Variants of a minibinder against an alternate-type signal peptide domain-containing protein

The target was an alternate-type signal peptide domain-containing protein, or possibly one domain of it.

Target sequence: MNKLVKGSIAGAAGIALLLGGAGTLATWNSAVTVAAPGSISAGTLDIVATTGAADGWKLGSAATVASPAGFKIVPGDTVTYTKTFNVTATGDNLSAGIALGTLAIAPANSATAVDTALAAALTKSAAFTVNGVTATSISPAVGTQPVVVTVTITYPKSTTAGAENTSKLGAVSLSNFSVTLTQN

Starting binder: SNSLLLEMEDTKIAIPQTKEFIKMNEAELAKTEAEVNREWTKEDIATKKAVLKFLQKWLAEKEAQ

Co-folded model of the target and the binder:
Amino acid sequence: MNKLVKGSIAGAAGIALLLGGAGTLATWNSAVTVAAPGSISAGTLDIVATTGAADGWKLGSAATVASPAGFKIVPGDTVTYTKTFNVTATGDNLSAGIALGTLAIAPANSATAVDTALAAALTKSAAFTVNGVTATSISPAVGTQPVVVTVTITYPKSTTAGAENTSKLGAVSLSNFSVTLTQN
Amino acid sequence: SNSLLLEMEDTKIAIPQTKEFIKMNEAELAKTEAEVNREWTKEDIATKKAVLKFLQKWLAEKEAQ
Repeated sequence: MNKLVKGSIAGAAGIALLLGGAGTLATWNSAVTVAAPGSISAGTLDIVATTGAADGWKLGSAATVASPAGFKIVPGDTVTYTKTFNVTATGDNLSAGIALGTLAIAPANSATAVDTALAAALTKSAAFTVNGVTATSISPAVGTQPVVVTVTITYPKSTTAGAENTSKLGAVSLSNFSVTLTQN
Repeated sequence: SNSLLLEMEDTKIAIPQTKEFIKMNEAELAKTEAEVNREWTKEDIATKKAVLKFLQKWLAEKEAQ
């Protein structure tokens, strides 16, 4: 918890995204749990998960699937997870930033060096759109604003000699992470 | 065993790879302005540094056996 004002200005609306996974060859599971924030007086800042046309998991440019459990990734691959939310923001001078909590990428078996190395090799980033436009904040608007969160996980290529000769692929799991709207 | 020896050889490759990826993430952090991506890149770097220590210790212990 930080010094940001919560509840009194409806600025601490948040949803915990639960992403969990385990398996071989960098497979992933996801679970999405949405805790709808309560309404607060005067102004409203509310976020609720919904279904968007682009929602789901992708390996590279392949078709979207509901689960990463079958993905087998190699260096150079990118995995994306997309989830759509409906945001309601009212209040004349309201501006809210979009924030994400920790996303941990953990070895499926922490006792093995290969799983641990794979978990460390992956790099994560996020992007947001509000009403289809790239943004990092929410402004007041009439009605519901769709917010699309895209998480990108990249397995970078390596120039290390012998990388192509590894004998075994590791497996990882993803933690859940939260999406939070915090008034600026 | 042969399985252990193969895992040890994979780890010898993973150590310099992890160092390479730390450098890549550190360069990316220097360019990253969005707060969410700065925080996630810092998490990635911290994880990689912890894993590097784990891999080095793991390999040393297996070589001593």

All structures and binding outcomes described here were predicted computationally rather than measured.

The starting design served as the first reference. L55V shortened a leucine on the binder's second helix that lay against target Ala113 and Ala117. For this mutation, binding was expected to fall sharply. The variant could not be placed reliably on the target; perhaps valine lacked the reach to cover such small side chains.

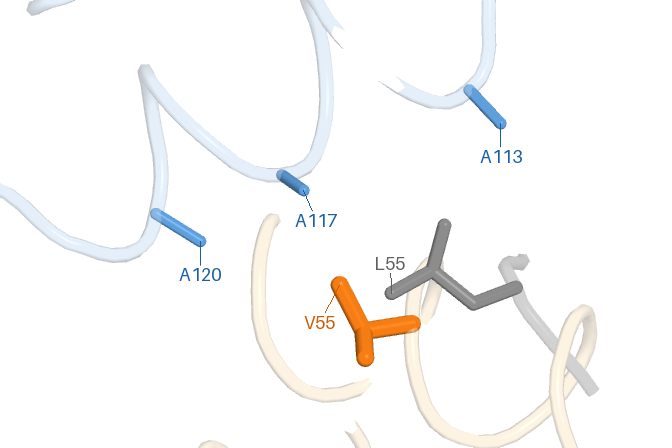
L55V laid onto the reference pose near target Ala113, Ala117 and Ala120, with the old side chain gray, the new one orange and target residues blue. Only one of the repeated predictions is pictured each time, with dashes for its possible hydrogen bonds; the text goes by what most predictions agree on, which may be fewer bonds.

One turn earlier, V51G removed a binder side chain that touched target Thr116 and Ala120. Judged against the reference, it conferred greatly diminished predicted binding. No dependable complex emerged, so there were no contacts to explain the drop.

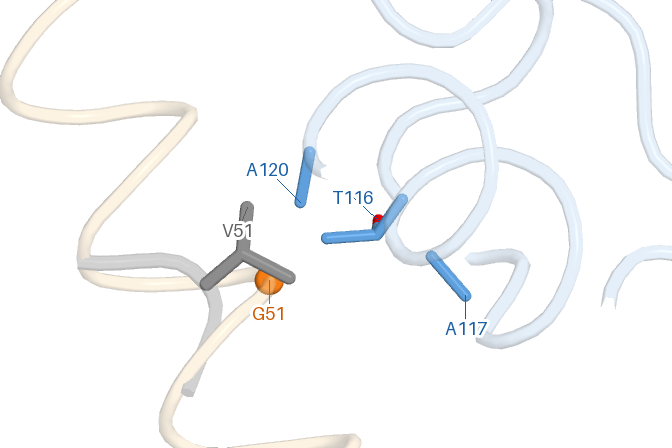
V51G beside target Thr116, Ala117 and Ala120.

On the binder's first helix, N25H replaced an asparagine that only grazed target Thr123. One would expect this variant to bind far more weakly than the reference. Its placement was uncertain, and so faint an original contact did not account for so large an effect.

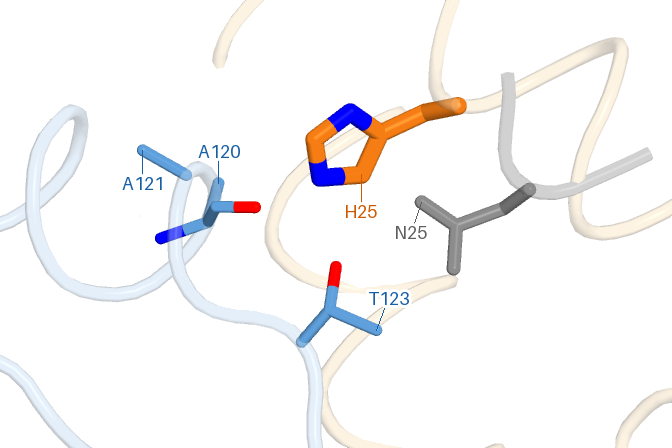
N25H laid onto the reference pose near target Ala120, Ala121 and Thr123.

W40Q changed the second-helix tryptophan, which nestled among target Leu100, Leu103, Lys124, Ser125, Ala126 and Val151 and hydrogen-bonded to the Gly101 backbone. Once it was introduced, the modelled interaction weakened greatly. Glutamine merely brushed target Lys124, and binder Val36, Asn37 and Glu43 also lost contacts. A smaller, polar side chain presumably could not fill this largely hydrophobic pocket.

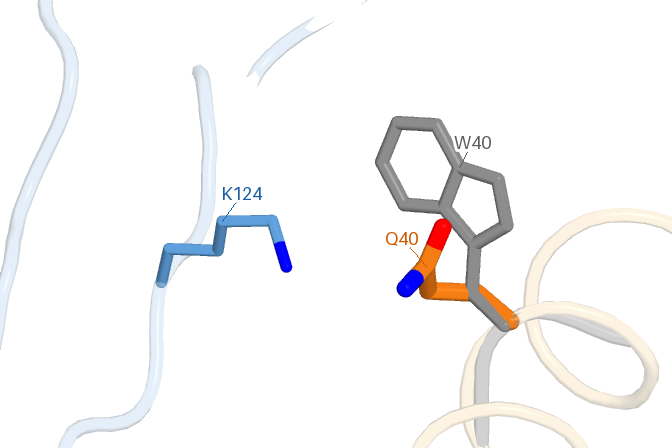
W40Q near target Lys124, with the old binder laid onto the new pose.

A turn further along, E43H replaced a glutamate that hydrogen-bonded to target Thr102 and formed a salt bridge with Lys124. Binding was predicted to rise, and this variant became the reference. Histidine rested against target Thr102 and Ala104 and hydrogen-bonded to Lys124. Binder Trp40 gained contact with target Thr102 and Phe177, and binder Asp44 packed against Lys124. The ring probably offered more packing surface while remaining a polar partner for the lysine.

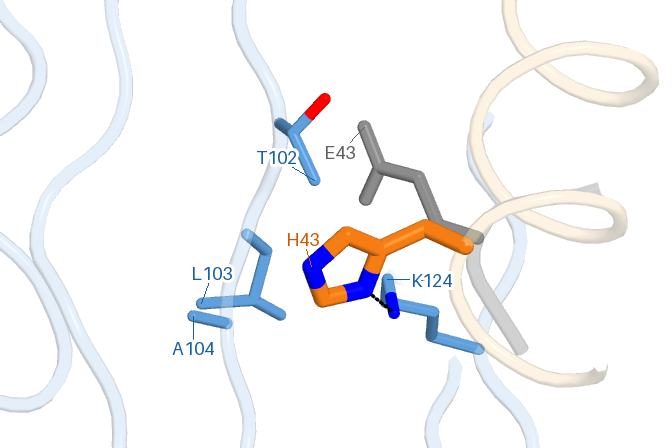
E43H among target Thr102, Leu103, Ala104 and Lys124.

With His43 carried forward, E28K reversed the charge of a first-helix residue that had no consistent target contact. It conferred essentially no change in predicted binding and was not kept. The lysine reached target Thr123 and the Lys124 backbone, but these gains may have been offset by the cost of ordering a flexible side chain.

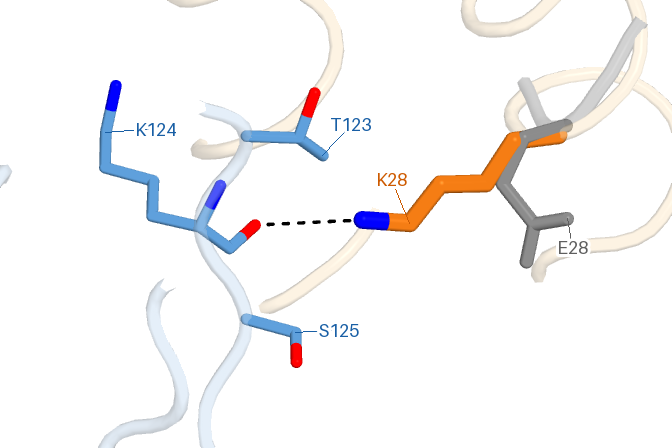
E28K beside target Thr123, Lys124 and Ser125.

D10L replaced a first-helix aspartate that touched target Thr166 and Ser167 and hydrogen-bonded to the latter's backbone. This variant was expected to bind much more weakly than the reference. Leucine instead met target Val114, Asn165 and Leu169, while binder Asn25, Trp40 and Phe54 lost contacts. The new hydrophobic packing apparently could not replace the polar attachment to the loop.

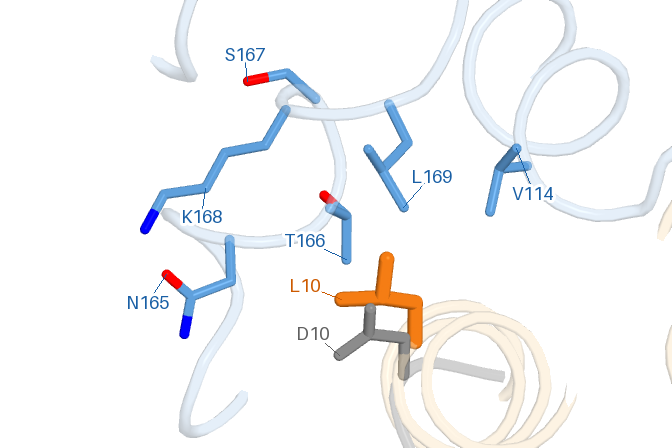
D10L near target Val114 and the stretch from Asn165 to Leu169.

Near the binder's amino terminus, S3E changed a serine with no regular partner on the target. With it in place, the predicted interaction persisted about unaltered, and the reference stood. Glutamate formed a salt bridge with target Lys168, probably worth little at the edge of the interface, where water competes for both charges.

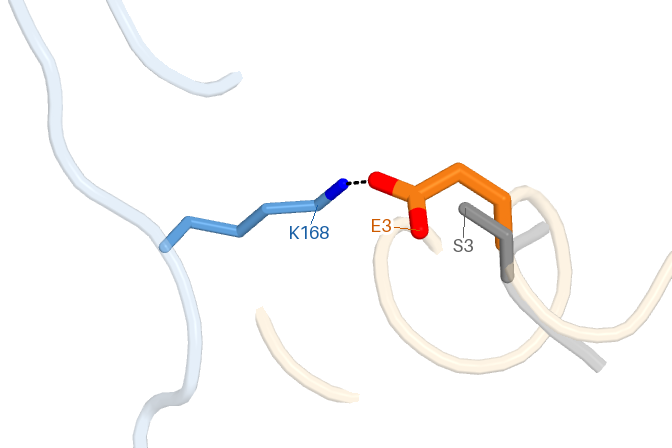
S3E beside target Lys168.

D10I put a beta-branched residue in place of the binder aspartate that held target Thr166 and Ser167. Binding was expected to fall. Isoleucine kept Thr166 and reached Val114 and Leu169 but, like leucine, could not hydrogen-bond to the Ser167 backbone. That shared loss seemed the likeliest cause of both results.

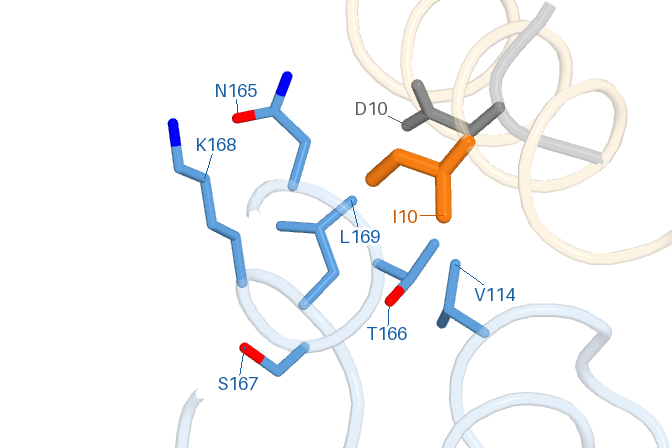
D10I near target Val114, Thr166, Ser167 and Leu169.

F54Y added a hydroxyl to a second-helix ring lying across target Ala111, Thr112 and Thr116. Relative to the reference, it conferred diminished predicted binding. Tyrosine hydrogen-bonded to the target's Ser110 backbone and stayed on Thr116, but left Ala111 and Thr112. Satisfying the hydroxyl may have drawn the ring out of its better packing position.

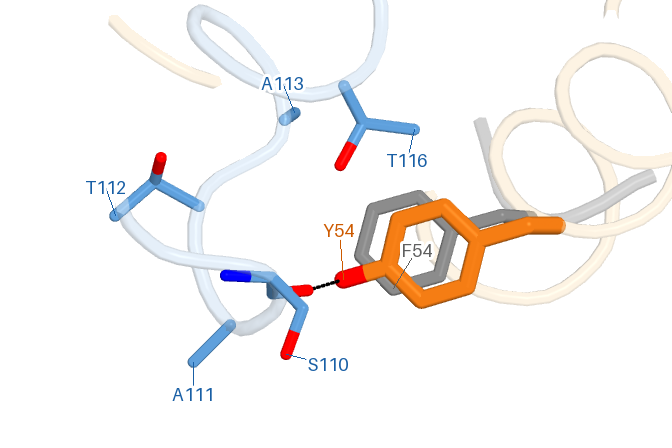
F54Y beside target Ser110, Ala111, Thr112 and Thr116.

F21W enlarged a first-helix ring seated against target Ala121, Pro156 and Ser158. One would expect this variant to bind far less tightly. Tryptophan exchanged target Ser158 for Tyr155; binder Asp10 and Ile13 came off target Thr166, and binder Met24 off Pro156. The bulkier ring likely shifted the helix against this loop region.

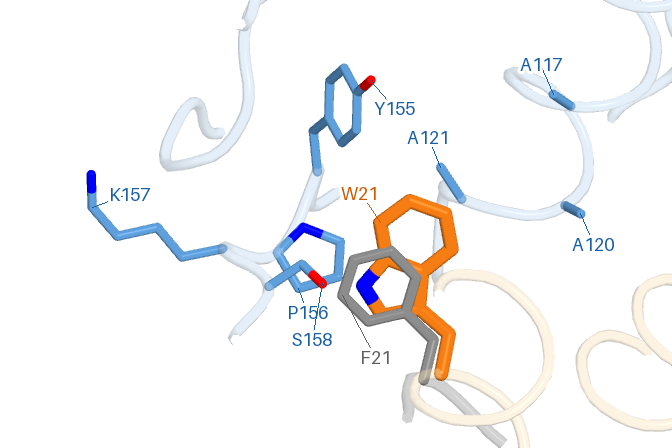
F21W among target Ala121, Tyr155, Pro156 and Ser158.

Next door, E20Q neutralized a binder glutamate that hydrogen-bonded to target Ser158, Thr159 and Thr160, including the threonines' backbone. Once it was introduced, the computed interaction weakened. Glutamine kept only its hold on Ser158 and the Thr159 backbone. A loop rich in hydroxyl and backbone NH donors probably suited a carboxylate better than a neutral amide.

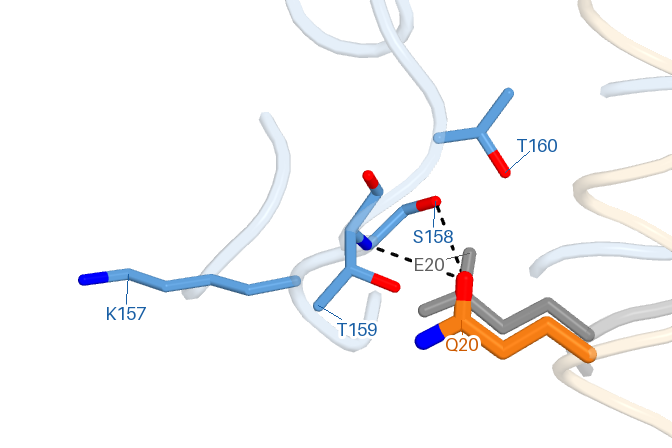
E20Q at the target loop from Lys157 to Thr160.

T18V swapped hydroxyl for methyl on a first-helix threonine that just skimmed target Ala120. Binding was predicted to decline. Valine actually made fuller contact with Ala120, so the contacts did not explain the result.

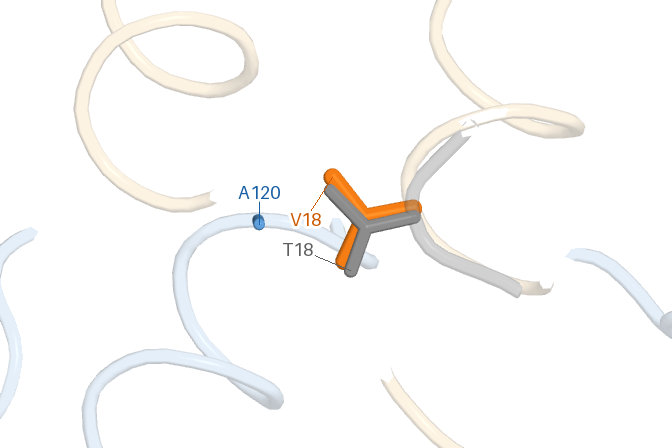
T18V beside target Ala120.

E20P put proline in place of the binder glutamate engaging target Ser158 through Thr160. Against the reference, it conferred much poorer predicted binding. No trustworthy bound arrangement was found. Proline would give up the hydrogen bonds that glutamine had partly preserved, and probably distorted the first helix as well.

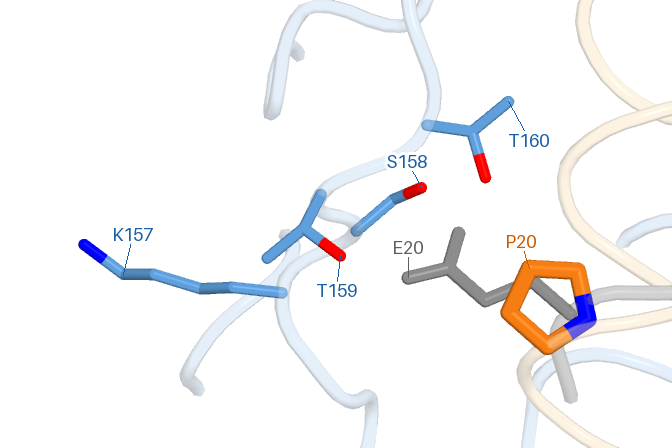
E20P near target Lys157, Ser158, Thr159 and Thr160.

W40M replaced the binder tryptophan, whose contacts in the reference spanned target Leu100 to Leu103, Lys124 to Ala126, Val151 and Phe177. This variant was expected to bind far more weakly. Methionine retained Leu100, Leu103, Lys124 and Ser125 but lost the rest, including the Gly101 hydrogen bond. Together with W40Q, this suggested that the pocket needed the indole's breadth and perhaps its NH, beyond hydrophobicity alone.

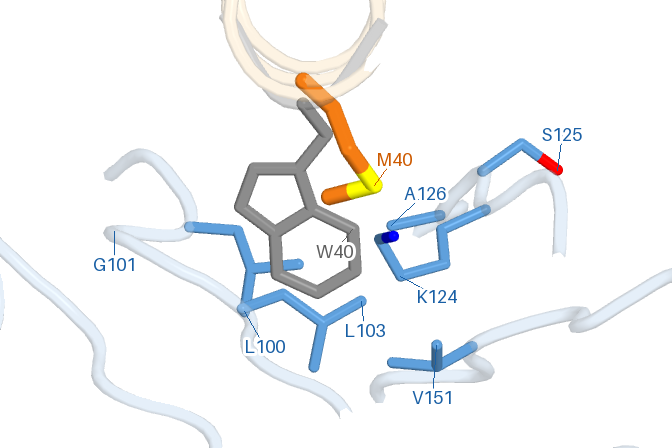
W40M among target Leu100, Gly101, Leu103, Lys124, Ser125 and Val151.

V51G, now in the His43 background, again removed the binder valine resting on target Thr116 and Ala120. Once it was introduced, the predicted interaction strengthened, and this variant became the reference. Glycine scarcely met those residues, but binder Asp44 and Lys48 gained contact with target Thr123, and binder Leu55 with Thr116, while binder Met24 left target Pro156. The second helix may have settled closer. Since the same mutation had fared so badly alongside Glu43, any benefit appeared to depend on the background, for reasons the contacts did not reveal.

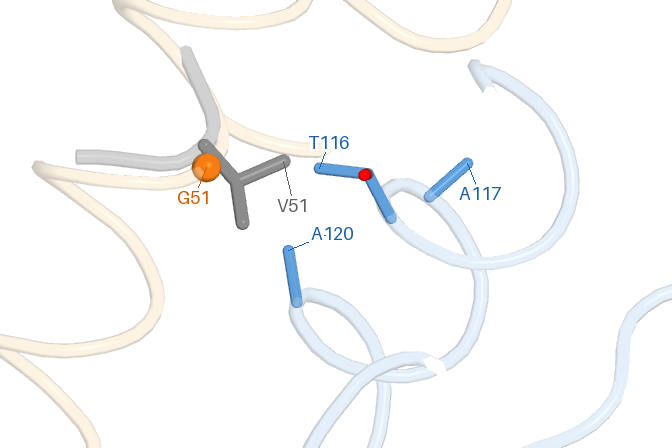
V51G with target Thr116, Ala117 and Ala120.

The best design overall carried E43H and V51G. It had a confidently modelled interface and was predicted to bind far better than the start.

Final binder: SNSLLLEMEDTKIAIPQTKEFIKMNEAELAKTEAEVNREWTKHDIATKKAGLKFLQKWLAEKEAQ

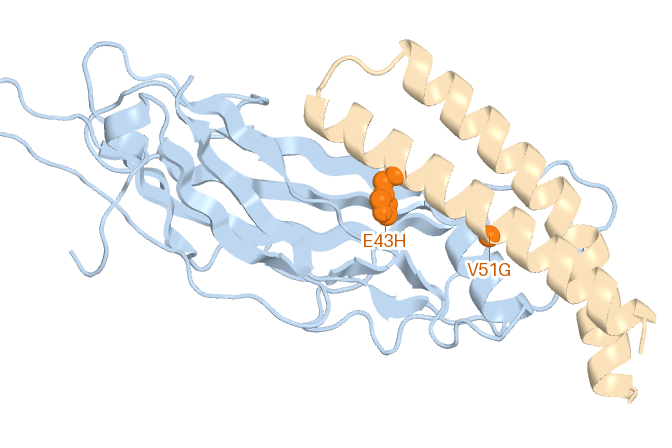
The final complex, with the target pale blue, the binder pale orange and the side chains that differ from the start as orange spheres.

On the binder's second helix, the predictions favored tryptophan at position 40 to fill the target pocket around Leu100, Leu103 and Val151, and histidine at 43 to combine packing with a hydrogen bond. Phenylalanine at 54 and leucine at 55 suited the target's small side chains from Ala111 to Ala117. Glycine at 51 was favored only alongside His43. Binder Asn37, Asp44 and Lys48 hydrogen-bonded to the target backbone, though no variant tested them.

On the first helix, the predictions favored carboxylates at 10 and 20 for the target's serine- and threonine-rich loops, phenylalanine at 21, and, for less evident reasons, Thr18 and Asn25. They argued against shrinking residues 40 or 55, enlarging the rings at 21 or 54, making position 10 hydrophobic, or putting glutamine or proline at 20. Extra peripheral contacts from charged residues at 3 or 28 brought no clear predicted gain.